The site on this target asks a small binder to do two different jobs at once. One part is the edge of a β-sheet, where the target's backbone from Asn35 to Val44 is open for another strand to pair with. The other is a helical surface lined with greasy side chains (Ile68, Ile69, Leu73, Ile96, Leu100) and the aromatic Trp64, with charged residues such as Asp41, Lys46 and Glu61 scattered around it. The problem is to satisfy the strand edge, bury enough oil, and avoid stranding a charge.

The target is the endoribonuclease YbeY from Buchnera, possibly a single domain of it. Everything below about structure or binding was inferred from computed models; nobody measured any of it.

Target sequence: MVDEIEIKNLNLKYRGKNYPTNILSFQLNFYIQKNIKLLGDLVVCKPIIEKESIKYNKTLESRWAHMIIHGTLHLLGYDHKNYKEQNIMENIENKIMLSLNYREPYFQTISNYL

The starting binder has 66 residues. Its first strand (residues 4 to 12) pairs with the target's strand edge, its first helix (roughly 29 to 47) lies across the target's helices, and a second helix follows near the end.

Starting binder: MEKYLQIKVIDLDDGKEAFTFLLPKPKDEDEIFEVVKDVFKRFKKAFKKKGKKYKSLSDFFERVYA

Predicted complex (target, then binder):
């Protein structure tokens, strides 16, 4: 219960940074040790992911896969601020999803719940 | 210069650090591809180990079907 309110508040604060909205990435980019850089945090909200997955019953695991992949790419420095960046990021996401034997997320993509 | 990258995955339910992944720094697109696949595979494995009785992420989500 509280988790949905919390991620809603975080999403309002960071609106438009993460796609989809049920996982947030916070870039930190500082050194923990001389040779180790902390890229950041992925914050997941199970209740929101569960609600959205009901609509896409056959792709529930693929939904989780896409969200983790999307958030990881974001921490690695990919973004979708413009059409060019969005195409690059989506192509990588599609390739990774296919290599894991999931459907391409952007072949049938309408933006989440229009 | 860093040789490794760290990602923390935080489960909002308890607000604690749930999983930490140490990754070799990718140098090109092919390595990015493999690193990102590895993060998801590790996430699946770590999520299973958290003492939940689910065989997979799919099994976990099946309980939300009415």
């Amino acid at each position: 219960m509280v988790d949905e309110i919390e991620i809603k508040n975080l999403n309002l604060k960071y609106r438009g940074k993460n796609y989809p909205t049920n996982i947030l990435s916070f870039q930190l980019n500082f050194y923990i040790q001389k040779n180790i850089k902390l890229l950041g945090d992925l914050v997941v909200c199970k209740p929101i992911i569960e609600k959205e997955s009901i609509k896409y019953n056959k792709t529930l695991e693929s939904r989780w896969a896409h969200m983790i992949i999307h958030g990881t790419l974001h921490l690695l420095g990919y973004d979708h601020k413009n059409y060019k960046e969005q195409n690059i990021m989506e192509n990588i996401e599609n390739k990774i999803m296919l290599s894991l034997n999931y459907r391409e997320p952007y072949f049938q993509t309408i933006s989440n719940y229009l | 210069m860093e040789k490794y990258l760290q990602i923390k995955v935080i489960d909002l339910d308890d607000g604690k650090e749930a999983f930490t992944f140490l990754l070799p720094k990718p140098k090109d697109e092919d390595e990015i591809f493999e690193v990102v696949k590895d993060v998801f595979k590790r996430f699946k494995k770590a999520f299973k180990k958290k003492g939940k009785k689910y065989k997979s992420l799919s099994d976990f989500f099946e309980r939300v079907y009415a």

Trial 1 combined L22I/K37H. Leu22, on the binder's second strand, touched target Ile36, while Lys37, on the first helix, lay against Ile96 and Leu100. The pair was less likely to bind, by the model, so the start remained the running best. Ile22 had little left of its contact with Ile36, and His37 kept Leu100 but not Ile96. A likely reason is that His is shorter than Lys and covers less of that greasy patch, though the two mutations can't be separated.

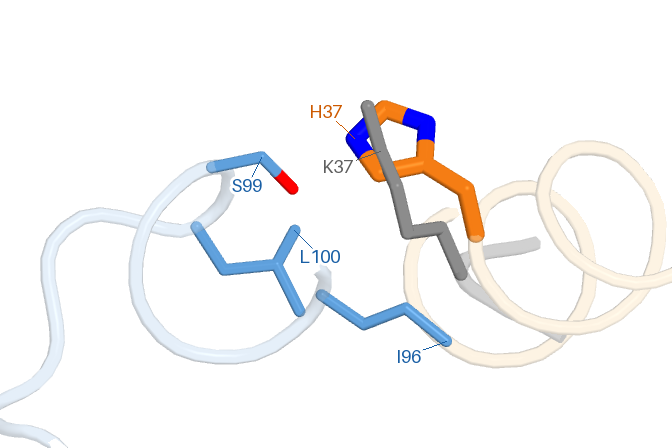
Close-up of K37H near target Ile96, Ser99 and Leu100, with the old side chain gray, the new one orange and the target's residues blue. The close-ups each come from a single predicted structure, whose polar contacts are dashed; only those that persist from model to model count as bonds in the text.

Trial 2 combined K8R/V36T. Lys8, on the first strand, paired through its backbone with target Gly40 and Leu42. Val36, on the first helix, sat among Ile69, Thr72, Leu73 and Ile96. This version was more likely to bind, by the model, and both mutations were carried forward. Arg8 kept the backbone pairing and added a salt bridge to Asp41 plus contact with Leu38, while Thr36 kept all of Val's neighbors. The new charge pairing with Asp41 is the plainest candidate for the gain.

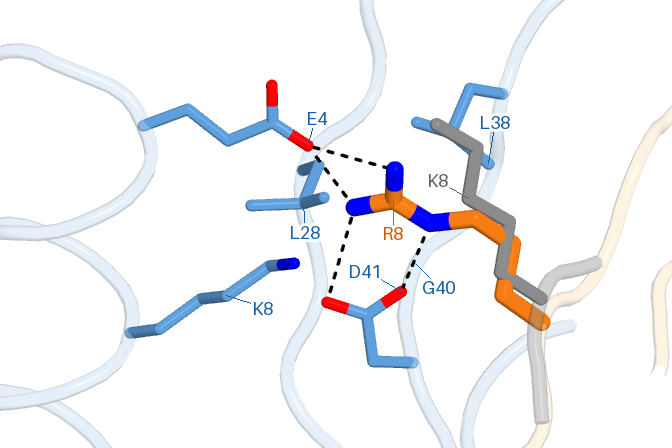
Close-up of K8R, with target Leu38, Gly40 and Asp41 among the residues drawn.

Trial 3 combined G15R/T36V. Gly15, in a loop, had no lasting contact with the target, and T36V put back the original Val among Ile69, Thr72, Leu73 and Ile96. The model saw it as about equally likely to bind, and the running best stayed. Arg15 found no partner, and Val36 made the same contacts as Thr36. Both are small and uncharged, which probably explains why the pocket accepted either. It also hints that K8R did more than V36T in the previous trial.

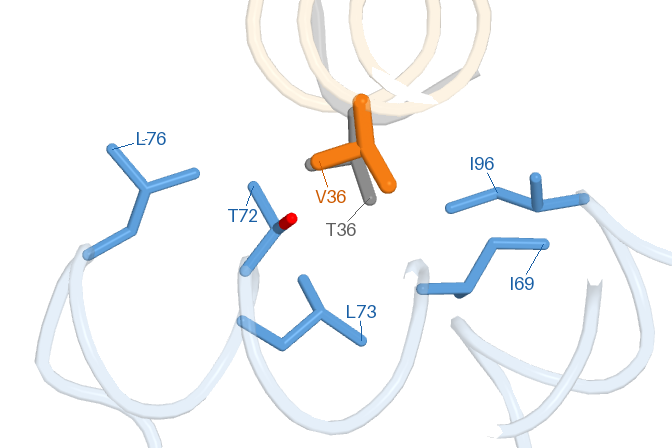
Close-up of T36V, with target Ile69, Thr72, Leu73, Leu76 and Ile96.

Trial 4 combined I10V/T36E. Ile10, on the first strand, touched Asp41 and paired through its backbone with Leu42 and Val44; Thr36 was in the pocket just described. By the model, the result was far less likely to bind, and it was dropped. Val10 kept the backbone pairing but lost Asp41, and Glu36 lost Ile69. A negative charge pressed against mostly greasy residues is the likelier culprit, but I10V was not tested alone.

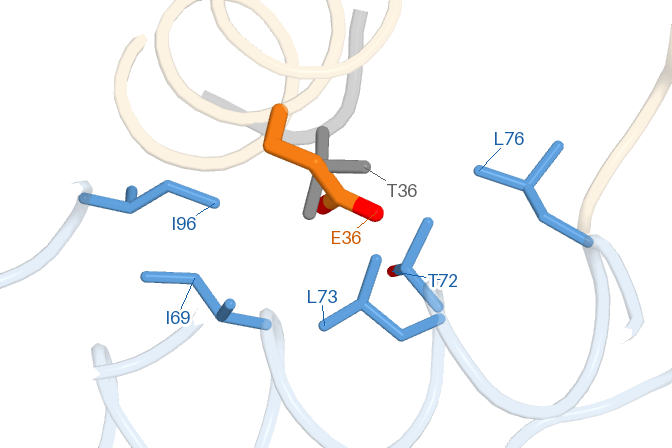
Close-up of T36E, with target Ile69, Thr72, Leu73, Leu76 and Ile96.

Trial 5 combined D13E/L57M. Asp13, in the loop after the first strand, was only marginally in contact with Lys46 and Pro47, and Leu57, on the second helix, held no stable target contact. The model called binding no more and no less likely, so nothing changed in the running best. Glu13 stayed just as marginal and Met57 just as unattached. Both swaps kept the character of the side chain, acidic for acidic and greasy for greasy, which fits the flat result.

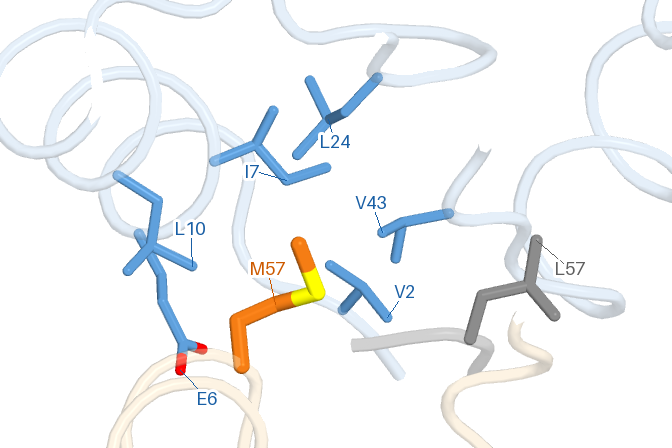
Close-up of L57M, the old binder laid onto the new pose, with target Glu6, Ile7 and Leu10 among the residues drawn.

Trial 6 combined V39A/S58E. Val39, on the first helix, rested against Thr72, and Ser58, on the second helix, touched nothing on the target reliably. The double mutant was less likely to bind, by the model, and was set aside. Ala39 nearly lost Thr72, and Glu58 gained no contact. The smaller Ala probably left a gap, although a share of the blame for S58E can't be excluded.

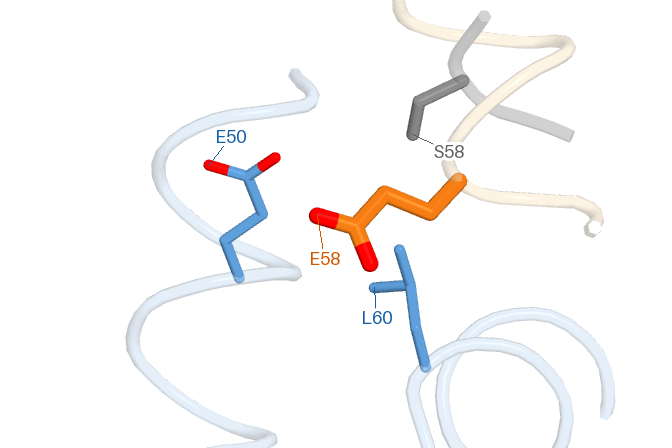
Close-up of S58E, the old binder laid onto the new pose, with target Glu50 and Leu60.

Trial 7 combined F40H/F61Q. Phe40, in the middle of the first helix, was surrounded by Trp64, Ala65, Ile68 and Tyr102; Phe61, on the second helix, had no dependable contact. By the model this was less likely to bind, and the running best held. His40 kept Ala65 and met Leu100, but lost Trp64, Ile68 and Tyr102. His is more polar than Phe, which suits an oily pocket poorly. Gln61 touched nothing, so its part is unknown.

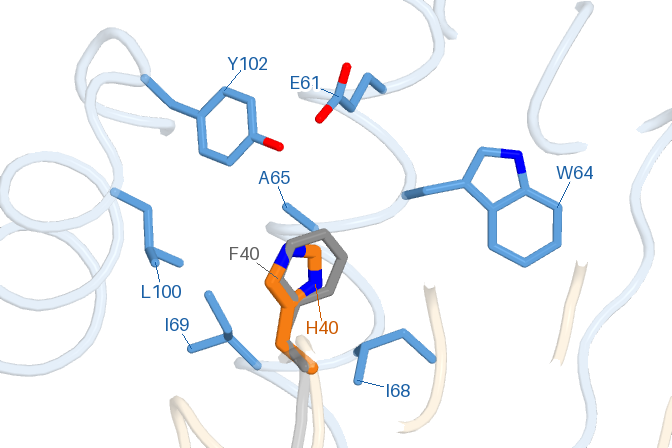
Close-up of F40H, with target Trp64, Ala65, Ile68, Leu100 and Tyr102 among the residues drawn.

Trial 8 combined R8E/I32L. Arg8 held its salt bridge to Asp41, contact with Leu38, and backbone pairing with Gly40 and Leu42. Ile32, near the start of the first helix, touched Tyr78. The model made this one far less likely to bind, so it went no further. The binder settled in a different pose, where Glu8 had no lasting contact and Leu32 reached Leu76, Tyr78 and Ile92. Putting an acid where Arg had faced Asp41 would replace attraction with repulsion, a probable cause.

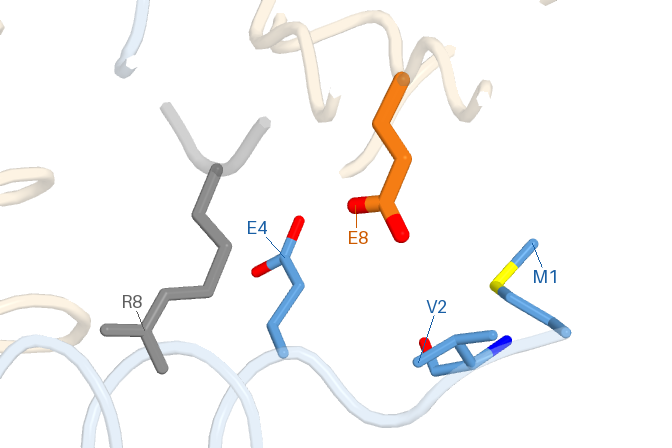
Close-up of R8E, the old binder laid onto the new pose, with target Met1, Val2 and Glu4.

Trial 9 combined F40M/E62W. Phe40 had the same aromatic and greasy surroundings as before, and Glu62, on the second helix, had no stable partner. Binding became far less likely, by the model, and the running best survived. The pose shifted: Met40 touched Ala65, Ile68, Ile69 and Leu100 but lost Trp64 and Tyr102, while Trp62 landed on Val44, Cys45 and Lys46. Met is greasy but not aromatic, which may matter beside Trp64 and Tyr102; the bulky Trp62 may equally have pushed the binder aside.

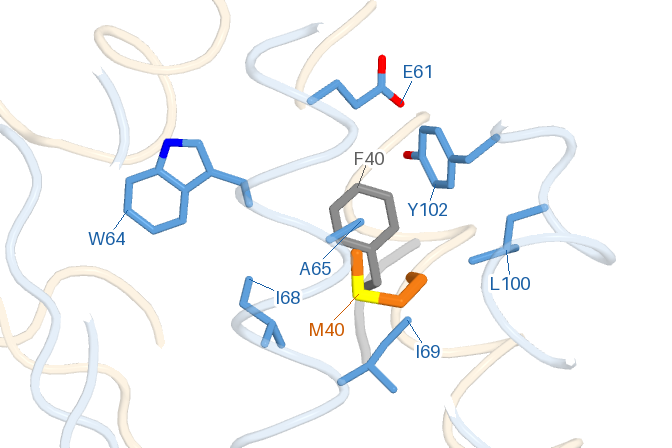
Close-up of F40M, with target Trp64, Ala65, Ile68, Ile69 and Tyr102 among the residues drawn.

Trial 10 combined I7S/E62D. Ile7, on the first strand, was buried against Leu39, Leu42 and Leu75, and Glu62 was again without a partner. This was far less likely to bind, by the model, and was not kept. The binder took up a different pose in which Ser7 had no lasting contact and Asp62 only grazed Asn11. Swapping a large greasy side chain for a small polar one facing three leucines is the likely reason.

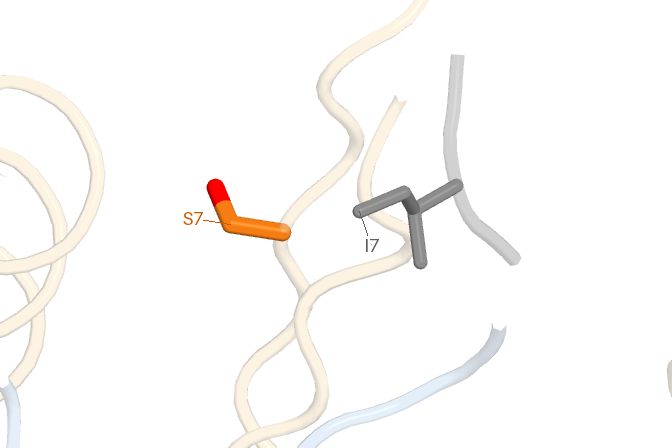
Close-up of I7S, the old binder laid onto the new pose, with no target residue near enough to be drawn.

Trial 11 combined Y4F/S58D. Tyr4, at the start of the first strand, paired with Asn35 and Lys37 through its backbone only, and Ser58 had no steady contact. The model could not tell the result from the running best, which stayed. Phe4 kept both backbone hydrogen bonds and Asp58 touched nothing. Tyr's hydroxyl had no listed role, so losing it plausibly cost nothing.

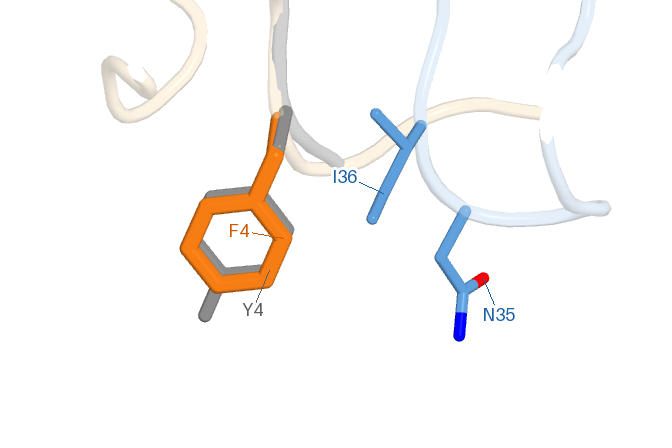
Close-up of Y4F, with target Asn35 and Ile36.

Trial 12 combined I32L/F40Y. Ile32 touched Tyr78, and Phe40 sat by Trp64, Ala65, Ile68 and Tyr102. Binding was about as likely as before, by the model, and neither mutation was adopted. Leu32 added Leu73 and Leu76 to Tyr78. Tyr40 lost Trp64 but kept Ala65, Ile68 and Tyr102, met Leu100, and formed a hydrogen bond to Tyr102. Tyr keeps the aromatic ring, which probably helped it pass here.

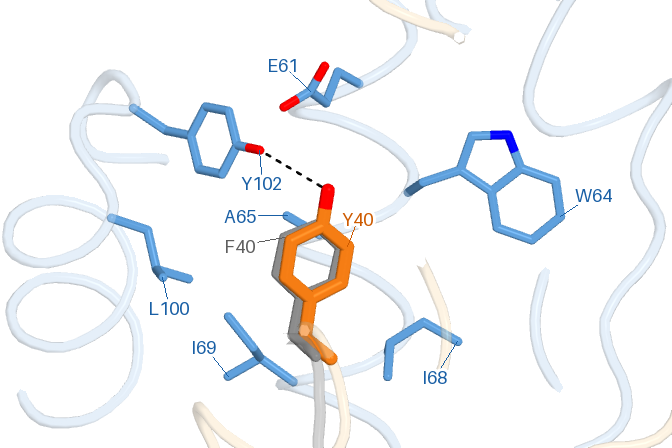
Close-up of F40Y, with target Trp64, Ala65, Ile68, Leu100 and Tyr102 among the residues drawn.

Trial 13 combined Y4N/E62Q. Tyr4 offered its backbone to Asn35 and Lys37, and Glu62 remained unattached. By the model, the likelihood of binding did not move, and the running best stood. Asn4 made the same two backbone hydrogen bonds, and Gln62 found no partner. Since only the backbone was engaged at position 4, the side chain seems to have had freedom.

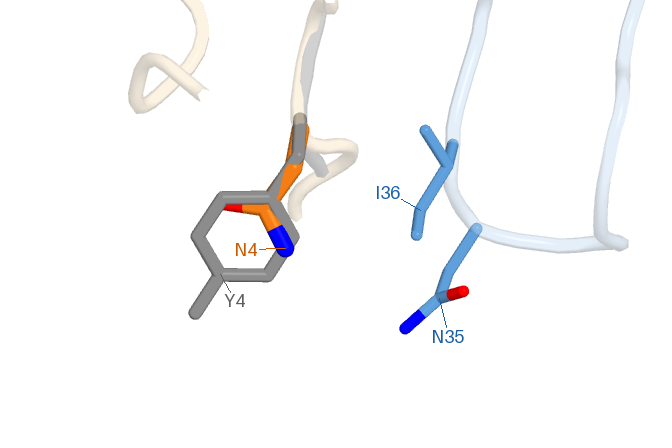
Close-up of Y4N, with target Asn35 and Ile36.

Trial 14 combined L5V/R8Y. Leu5, on the first strand, touched Leu39, and Arg8 had its salt bridge to Asp41 along with its backbone pairing. The model rated this less likely to bind, and it was rejected. The strand shifted: Val5 now met Ile32 and Leu38 and paired with Lys37 and Leu39, while Tyr8 touched Leu42 and Ile68 and hydrogen-bonded to Thr72. Tyr has no positive charge to offer Asp41, a reasonable explanation, though L5V moved too.

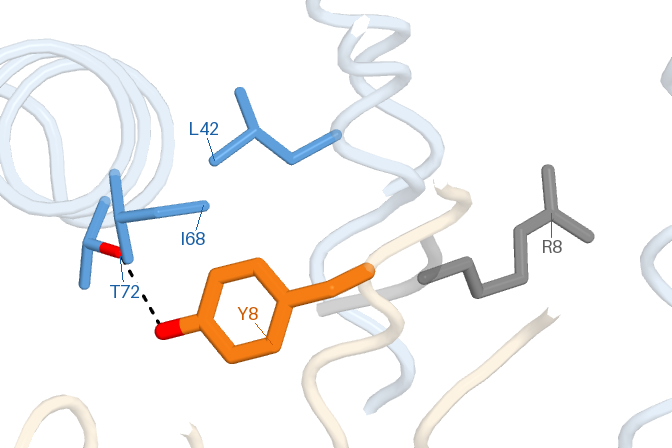
Close-up of R8Y, the old binder laid onto the new pose, with target Leu42, Ile68 and Thr72.

Trial 15 combined I10L/D11V. Ile10 touched Asp41 and paired through its backbone with Leu42 and Val44; Asp11, next along the strand, only brushed Val44. This version was more likely to bind, by the model, and both mutations joined the running best. Leu10 kept its pairing and reached Val43, Val11 lay against Lys46 and Trp64, and the slightly shifted strand gained a backbone hydrogen bond from Leu12 to Lys46. Trading a charge for a greasy side chain beside Trp64 probably helped, but the two changes came together.

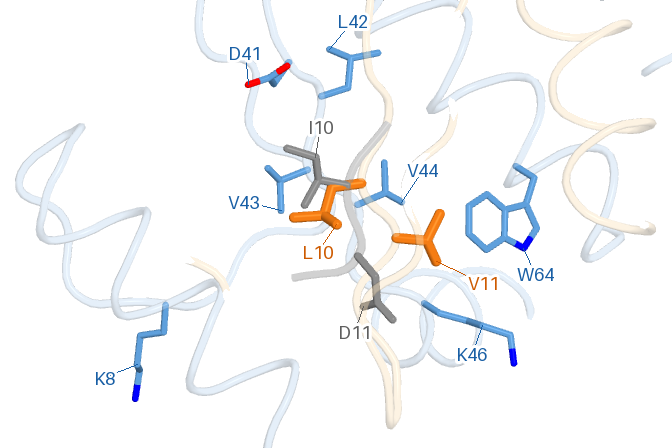
Close-up of I10L/D11V, with target Asp41, Val43, Val44, Lys46 and Trp64 among the residues drawn.

Trial 16 combined E2R/V9I. Glu2, near the start of the chain, had a salt bridge to Lys37, a hydrogen bond to Tyr31 and contact with Asn35; Val9, on the first strand, touched Leu42. The model found binding about equally likely, so the running best was unchanged. Arg2 lost those side-chain contacts, leaving a hydrogen bond from its backbone to Asn35, while Ile9 kept Leu42 and added Ile68. The larger greasy Ile may have offset the lost charge pairing.

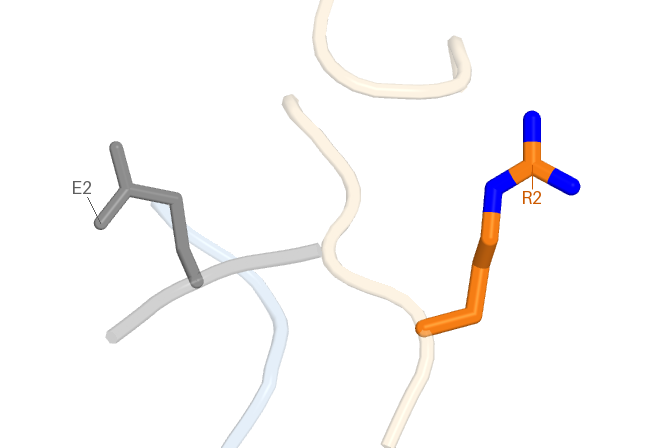
Close-up of E2R, the old binder laid onto the new pose, with no target residue near enough to be drawn.

Trial 17 combined E2N/V9S. Glu2 and Val9 started from the same contacts as in the previous trial. The result was far less likely to bind, by the model, and the running best stayed put. Asn2 and Ser9 both ended without lasting contacts, the pose shifted, and Tyr4 lost its backbone pairing. Because E2R also gave up the Lys37 salt bridge without a penalty, the polar Ser9 is the stronger suspect, but not a proven one.

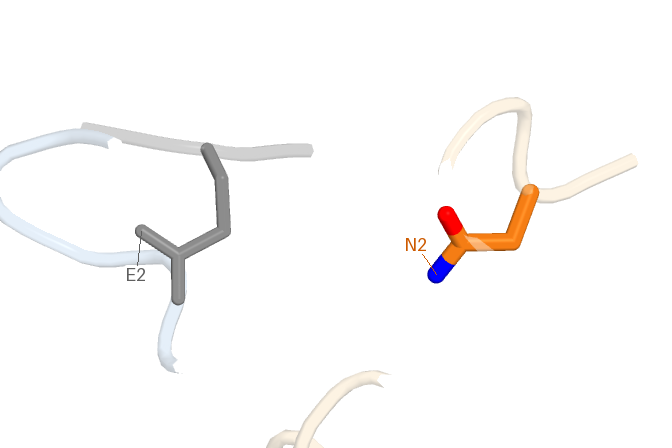
Close-up of E2N, the old binder laid onto the new pose, with no target residue near enough to be drawn.

The best design overall was therefore the start plus K8R/V36T and I10L/D11V, and it was far more likely to bind than the start, by the model.

Best binder: MEKYLQIRVLVLDDGKEAFTFLLPKPKDEDEIFEVTKDVFKRFKKAFKKKGKKYKSLSDFFERVYA

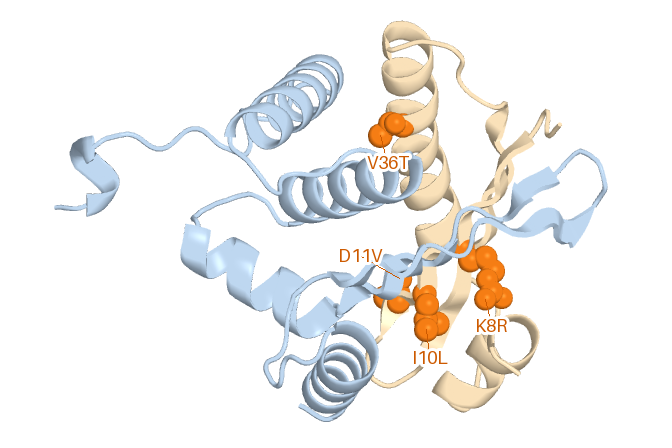
The whole final complex, with the target pale blue, the binder pale orange, and the side chains that differ from the start shown as orange spheres.

So what did the predictions favor for this target? First, a strand that pairs with the edge from Asn35 to Lys46 and turns greasy side chains toward it. Position 7 appeared to need a large one such as Ile against Leu39 and Leu75, and position 9 took Val or Ile, while Ser at either place came with a large loss. Leu10 and Val11 were favored as a pair. Position 8 favored a positive charge, best as Arg facing Asp41; Glu and Tyr there both came with losses. Position 4 mattered for its backbone, since Tyr, Phe and Asn fared alike.

On the first helix, position 40 favored an aromatic, greasy side chain, Phe or Tyr, among Trp64, Ala65, Ile68 and Tyr102; His and Met did worse. Position 36 accepted Val or Thr but probably not Glu, and Val39 looked better than Ala against Thr72. Lys37 was safer than His, with the doubt that L22I came along.

The things to avoid, then, were acids facing Asp41 or buried in the greasy helical pocket, and small polar residues on the strand's greasy face. Most mutations came in pairs, so these are leanings of the model, best tested one at a time.